# A nanobody at the active-site face of thioredoxin H2-2

The target was thioredoxin H2-2 from flowering plants (Mesangiospermae), a member of a family of small proteins that reduce disulfide bonds. The site comprised the tryptophan and neighbouring residues of its WCGPC motif, together with nearby loops and a partly acidic helix. The binder was a nanobody, whose residues are numbered here sequentially along the chain and not by an antibody scheme. All structures and binding effects described were predicted by computer, not measured in a laboratory.

Target sequence: MMVINFTASWCGPCRTIEPAIKVLAAKFTDVIFVKIDVDELMSVSEEWKVQTMPTFVLVKKGMEVDKVVGAKKDELQRKIERQRF

Starting nanobody: EVKLVESGGGLVQPGGSLRLSCAASGSVSSLKAMGWYRQTPGKQRDLVADINRRGIVYYGDSVKGRFTISRDNTKNTVYLQMNSLKPEDTAVYYCYGYLSEDLQYWGQGTQVTVSS

Predicted complex (target, then binder):
């Protein structure tokens, strides 16, 4: 399973949640965490239809299985726990 | 070098609407995002909303659902539609342009007053 963290340098909340994302990555070592800058990898953000910052997309076998819109660390953790199996 | 000019502030009653505009000129192609901060006396500027060239947005929690940010890339202009205004929205609203972590450009500010 993969978590795509769509971020941008201009996004203050993206920077604020980053320490919590690092904790989740250390906790769920069976989950791949990927960071995508929406301004540098524009085609990827368009493919995944990212419209609001920050956005986290949970992916299994190349397909979205869940999404978190906003800097909602507790919601993200709950969704990872649900999907990681 | 980027210059930002705001317009559209004013006095409005609670529940009313205003639309702010910010026109950018100069080296505008280098801006990654544009947006709005607001400041009340004695407080730090608070991020209201911002938007990149492709229309990806952020909204502060206190304005989400009431304010809409948009941009016209052909005019290098960003708009803030402010609906359902409350007295706590009273502030000076500053347009800003984000170039990098080390360089942001700021407008002069426009007063928005929400009062009965």
């Amino acid at each position: 399973m993969m978590v795509i963290n769509f971020t941008a340098s201009w996004c203050g909340p993206c920077r604020t949640i980053e320490p919590a994302i690092k904790v989740l990555a250390a906790k769920f070592t069976d989950v791949i965490f990927v960071k995508i800058d929406v301004d540098e990898l524009m085609s990827v953000s368009e493919e995944w239809k990212v419209q609001t910052m920050p956005t986290f997309v949970l992916v299994k076998k190349g397909m979205e299985v869940d999404k978190v819109v906003g800097a909602k660390k507790d919601e993200l953790q709950r969704k990872i726990e649900r999907q990681r199996f | 070098e980027v210059k930002l000019v705001e317009s559209g502030g004013g006095l409005v009653q609670p529940g009313g609407s205003l639309r702010l505009s910010c026109a950018a000129s100069g080296s505008v192609s280098s801006l990654k995002a544009m947006g709005w901060y607001r400041q009340t006396p004695g407080k730090q500027r608070d991020l209201v909303a911002d938007i990149n060239r492709r229309g990806i947005v952020y909204y502060g929690d206190s304005v989400k659902g009431r304010f809409t940010i948009s941009r016209d890339n052909t005019k290098n202009t960003v708009y803030l539609q402010m609906n359902s205004l409350k007295p706590e929205d009273t502030a000076v609203y500053y347009c800003y342009g984000y170039l990098s972590e080390d360089l942001q450009y700021w407008g002069q500010g426009t007063q928005v007053t929400v009062s009965s």

In the starting model, residues from all three of the binder's complementarity-determining regions (CDRs) surrounded the target's W10, while CDR2 also ran alongside target residues Q51 to M53. Each variant was made from, and compared with, the working design, meaning the best one up to that point.

## Around the target's tryptophan and acidic helix

The first variant combined A33I in CDR1 with Y58F in CDR2. The binder's A33 had packed against the target's W10, and its Y58 against P13. The model suggested that the pair left affinity far lower than before. No reliable bound arrangement emerged. Isoleucine may have crowded the tryptophan, but its effect could not be separated from the loss of the tyrosine hydroxyl.

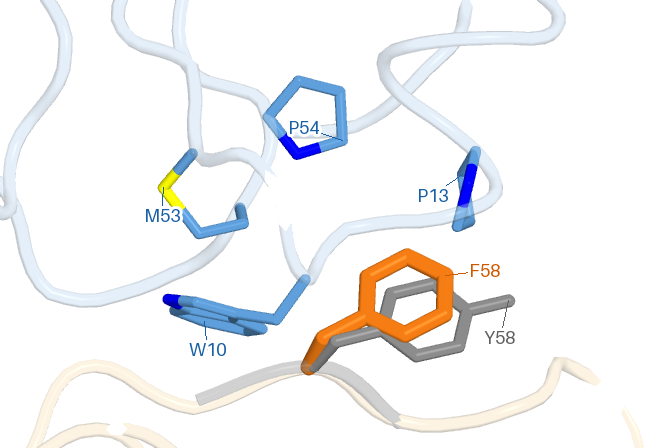
Y58F laid onto the earlier design's pose near target W10, P13, M53 and P54, with the old side chain gray, the new one orange and target residues blue. Throughout, dashed lines are the polar contacts of just the one model drawn; the description keeps to bonds found in a majority of the models.

A33L changed only the small methyl side chain that lay against target W10. This variant gave a large predicted loss of affinity, and the model could not place it with confidence. Leucine ordinarily suits an aromatic neighbour, so the likely problem was a lack of room.

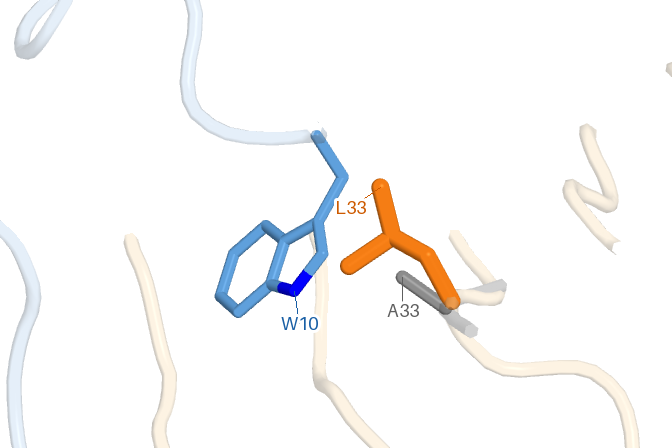
A33L laid onto the earlier design's pose beside target W10.

Y98M replaced a CDR3 tyrosine that had packed on target S9 and W10 and hydrogen-bonded to the backbone of S9. By the model's estimate, it probably left the binder holding the target less tightly. Its position on the target became uncertain. A flexible methionine offered neither the hydroxyl nor the flat ring, and either might have mattered.

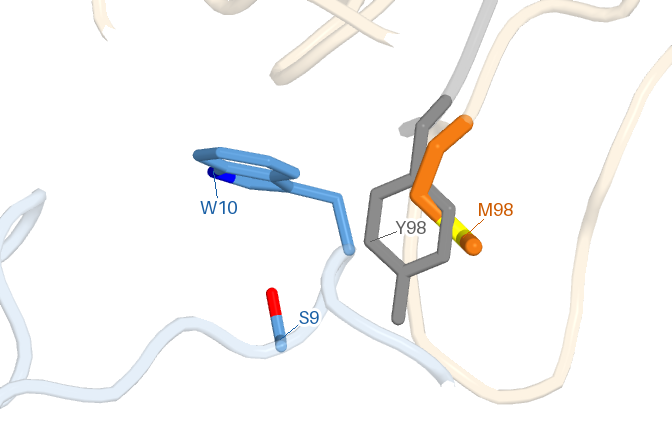
Y98M with target S9 and W10.

N52F and R54L were made together in CDR2. The binder's N52 had packed on target W10 and hydrogen-bonded to D39. Its R54 had packed on M42 and E46, formed a salt bridge with E46, and hydrogen-bonded to S45 and the backbone of V38 and M42. With both mutations made, predicted binding fell steeply. No dependable complex was obtained. Neither new side chain could form those polar bonds, though the pair did not reveal which loss counted.

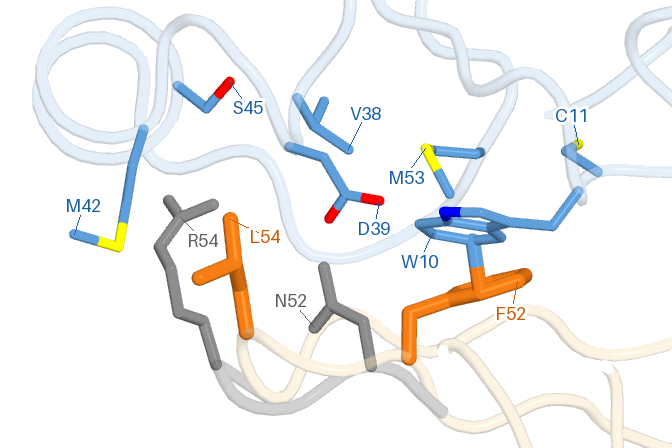
N52F and R54L among target W10, V38, D39, M42 and S45.

R54M came with Y98F, replacing the arginine bonded around target S45 and E46 and the tyrosine bonded to the backbone of S9. As far as predicted binding went, the combination was beneficial, and it became the working design. The binder's M54 packed only on target M42, while F98 still packed on S9 and W10. The polar bonds of both old residues were evidently dispensable in this combination, perhaps because they had barely repaid the cost of shedding water. Neither mutation could be credited individually.

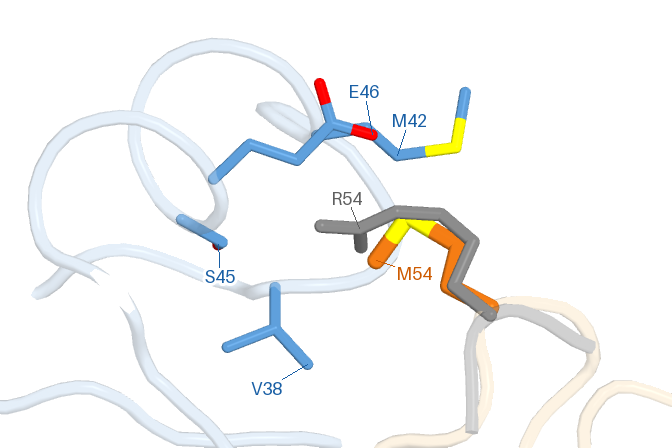
R54M with target V38, M42, S45 and E46.

## The rim of the site and the CDR2 strand

K32N altered a CDR1 lysine that only grazed target S9 and W10. Relative to the working design, it made a poorer binder in the prediction. The asparagine kept just a faint contact with W10. So small a contact change explained little, although removing a positive charge near the target's acidic D39 and E40 may have contributed.

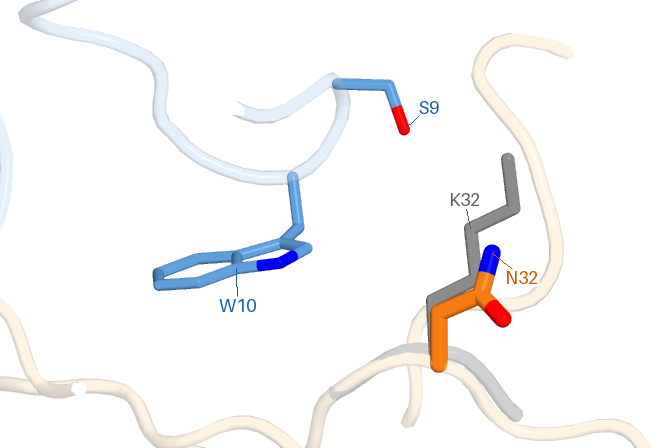
K32N near target S9 and W10.

Y58F was next paired with F98I, changing the binder's rings against target P13 and against S9 and W10, respectively. The model suggested that affinity ended up much lower than before, and it found no convincing placement. A branched isoleucine may have been a poor substitute for a flat ring beside W10, but the share due to Y58F again remained unknown.

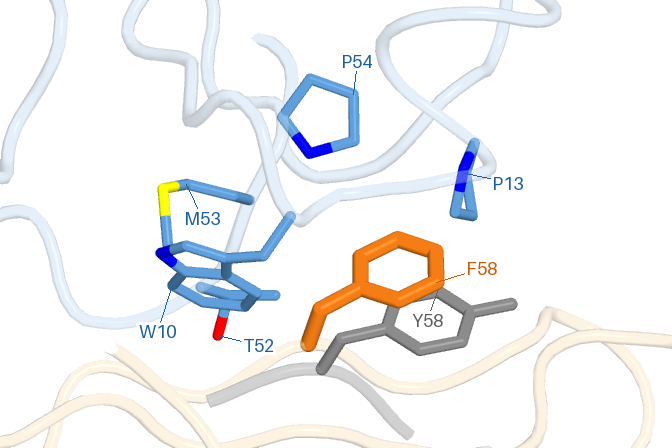
Y58F with target W10, P13, T52, M53 and P54.

N52F was then tested alone, removing the asparagine that lay on target W10 and hydrogen-bonded to D39. The result was a large predicted loss of affinity, with no trustworthy bound structure. Phenylalanine probably both overfilled the space and deprived the aspartate of a partner. This mutation might therefore have been enough to account for the earlier result with R54L.

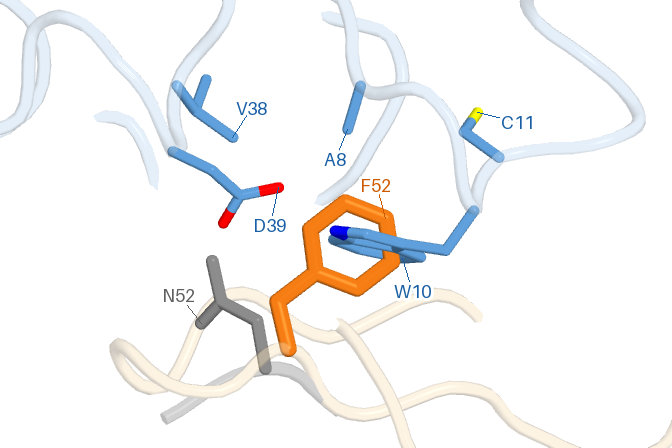
N52F laid onto the earlier design's pose near target A8, W10, C11, V38 and D39.

G55Y and E101D changed two peripheral binder residues: G55 had brushed target Q51, and E101 had brushed S9 and R15. According to the model, the pair probably left the binder attached less tightly. Y55 still made only glancing contact with Q51, whereas D101 formed a salt bridge with R15. An exposed salt bridge often adds little, and replacing glycine may have strained the CDR2 turn, but the contacts did not settle the cause.

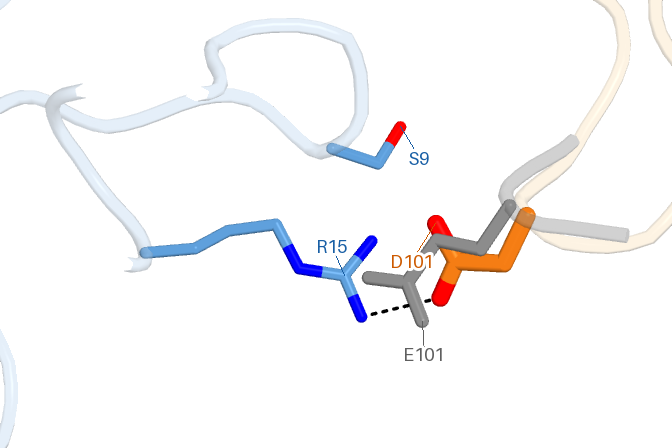
E101D with target S9 and R15.

N52S put a smaller polar residue in place of the asparagine that touched target W10 and D39. When this mutation was made, computed binding dropped sharply, and the model settled on no clear complex. Serine may have been too short to reach D39 while covering W10. Taken with N52F, this suggested that the position needed asparagine's particular length and hydrogen-bonding amide.

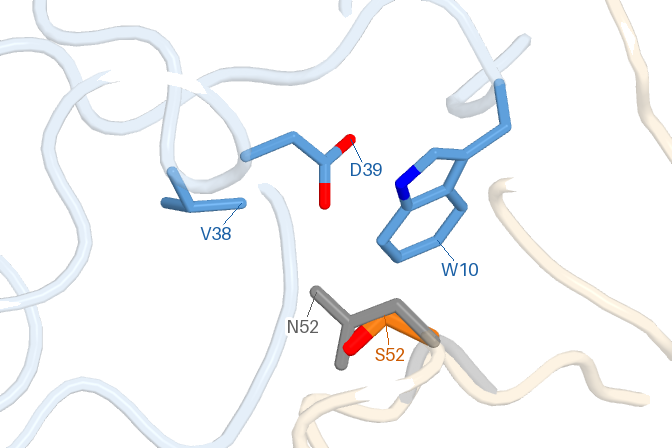
N52S with target W10, V38 and D39.

V57L was combined with Y58N. The binder's V57 had packed on target T52 and made backbone-to-backbone hydrogen bonds with Q51 and M53, while Y58 had rested on P13. For predicted binding, the pair was detrimental. L57 kept the T52 contact and the Q51 bond but lost the bond to M53, and N58 merely skimmed W10, C11 and M53. Valine favours an extended backbone, so its replacement may have loosened the strand pairing. A small polar residue may also have covered the neighbouring nonpolar patch poorly.

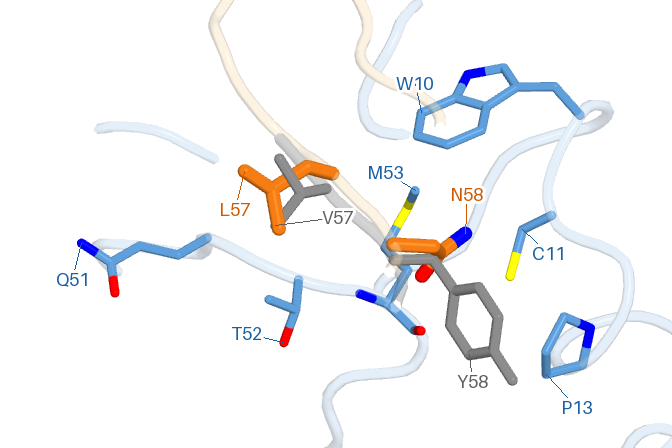
V57L and Y58N with target W10, C11, P13, Q51, T52 and M53.

E101H replaced the CDR3 glutamate that lightly touched target S9 and R15. Compared with the working design, the variant was predicted to be a weaker binder. Histidine packed on R15, yet this closer contact brought no advantage. It may not have made up for the loss of a negative charge near the arginine.

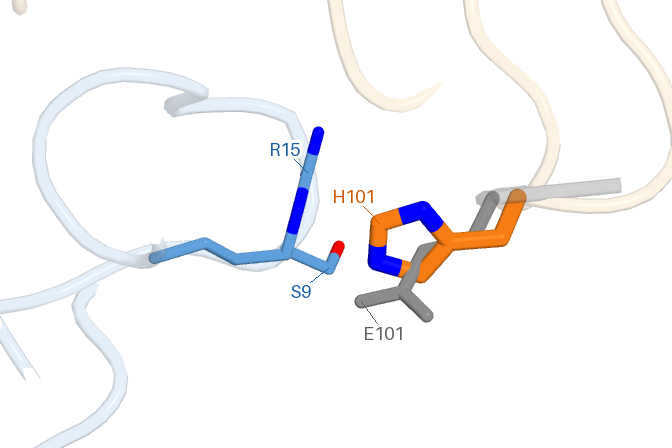
E101H with target S9 and R15.

## The surface from W10 to M53

F98L exchanged the ring lying on target S9 and W10 for an aliphatic side chain. The model suggested that this left affinity far below that of the working design, and it gave no credible docked structure. Together with the methionine and isoleucine variants, this implied that binder position 98 needed an aromatic face and that hydrophobicity alone was insufficient.

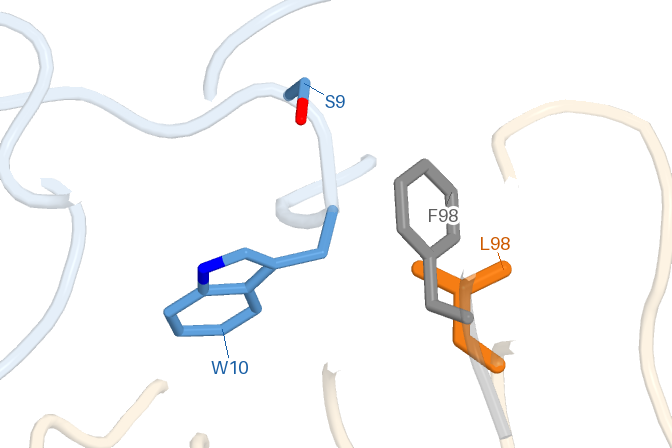
F98L with target S9 and W10.

D50L replaced a CDR2 aspartate that packed against target W10. The variant gave a predicted gain in affinity and became the working design. Leucine packed on the same tryptophan, so the likely difference was chemical. Burying a carboxylate against an indole ring costs favourable interactions with water, whereas a nonpolar side chain of similar shape avoids that penalty.

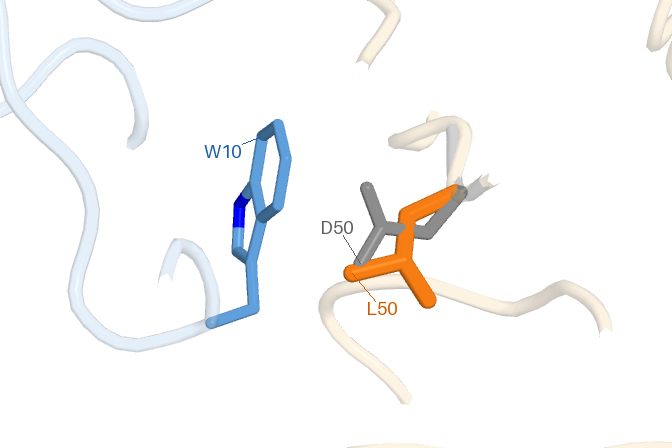
D50L beside target W10.

Y58L changed the binder's tyrosine that rested on target P13. On the computed evidence, it probably left the binder holding the target much more tightly, and it was carried forward. L58 retained P13 and also packed on W10, C11 and M53. The compact, branched side chain appeared to settle into a nonpolar hollow that the longer, flat tyrosine had not filled.

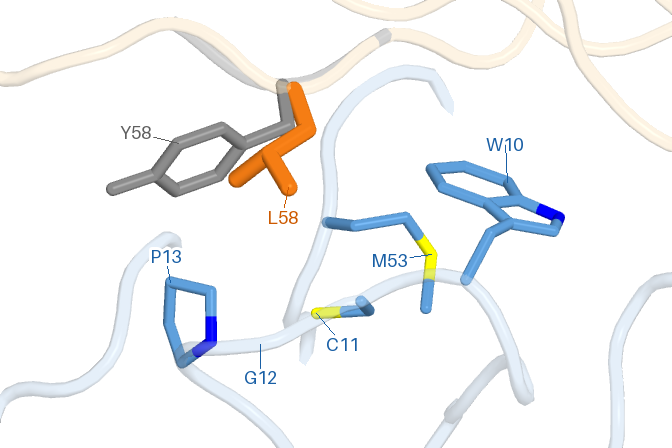
Y58L with target W10, C11, G12, P13 and M53.

I56L was made together with F98S. The binder's I56 had packed on target V38, V50, Q51, T52 and M53, and its F98 on S9 and W10. With these mutations, predicted binding went down greatly. L56 lost T52, and S98 scarcely reached W10. Nearby, the binder's V57 gained a backbone hydrogen bond to T52 but lost its packing there and its backbone bond to M53, while L58 also lost M53. Removal of the ring was a plausible cause, though the altered isoleucine branching may have helped unseat the strand.

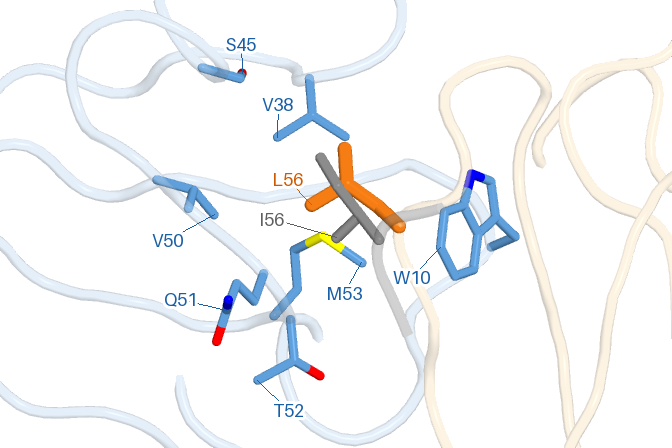
I56L with target W10, V38, S45, V50, Q51, T52 and M53.

A33D and L50W changed two binder residues that both packed on target W10. In terms of predicted binding, the pair was strongly detrimental, and no secure placement was found. A charge beside the indole and a bulky ring in a confined space were both plausible liabilities, but they were not tested separately.

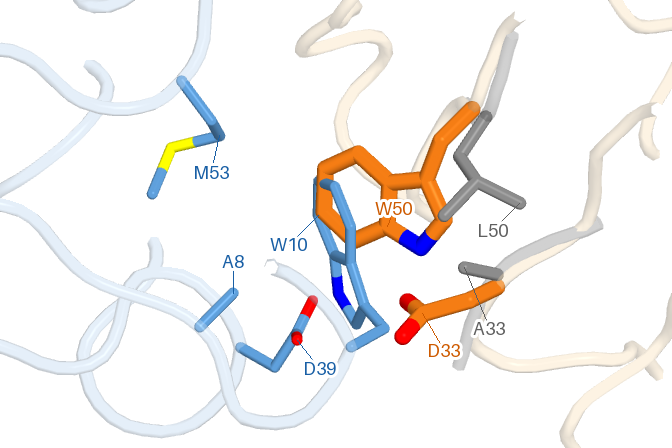
A33D and L50W laid onto the earlier design's pose near target A8, W10, D39 and M53.

G55K was paired with L58G. The binder's G55 had grazed target Q51, while L58 had packed on W10, C11, P13 and M53. Relative to the working design, the pair made a far poorer binder in the model. K55 still hardly met Q51, and G58 kept only slight contact with W10 and M53. Emptying the hollow was the likelier explanation, although a cost from lysine in the turn could not be excluded.

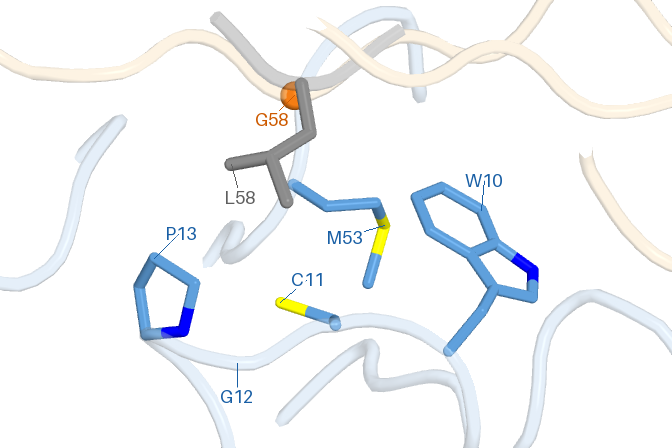
L58G with target W10, C11, G12, P13 and M53.

## The assembled interface

The best design overall carried D50L, R54M, Y58L and Y98F. It was predicted to bind far better than the starting nanobody, and its interface was modelled with confidence. In that model the binder's unchanged K32 packed on target D39 and formed a salt bridge with E40.

Final nanobody: EVKLVESGGGLVQPGGSLRLSCAASGSVSSLKAMGWYRQTPGKQRDLVALINRMGIVLYGDSVKGRFTISRDNTKNTVYLQMNSLKPEDTAVYYCYGFLSEDLQYWGQGTQVTVSS

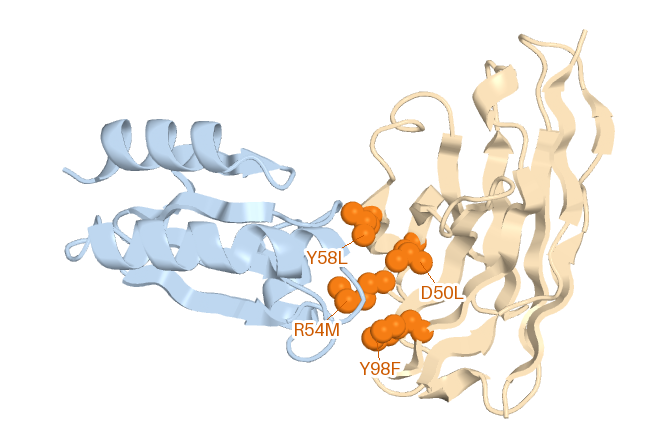
The whole final complex, with the target pale blue, the binder pale orange and the side chains that differ from the start shown as orange spheres.

The predictions favoured a close-fitting, mostly nonpolar enclosure for the target's W10. On the binder, this meant a small alanine at 33, leucine at 50, an aromatic ring at 98 and an asparagine at 52 that also bonded to target D39. Leucine at 58 extended the packing over target C11, P13 and M53. Beside it, the binder's branched I56 and V57 lay along target Q51 to M53, with V57 supplying the backbone pairing. At the edges, the predictions supported keeping the binder's K32 and E101, and accepted methionine at 54 against target M42 when it came with F98.

They argued against extra bulk at binder positions 33 and 52, shortening N52, a charge at 50 and loss of the ring at 98. Variants with asparagine or glycine at 58, or without glycine at 55, also fared worse, though always alongside another mutation. Throughout, the predictions rewarded fit around W10 and the neighbouring hollow more than added contacts at the rim.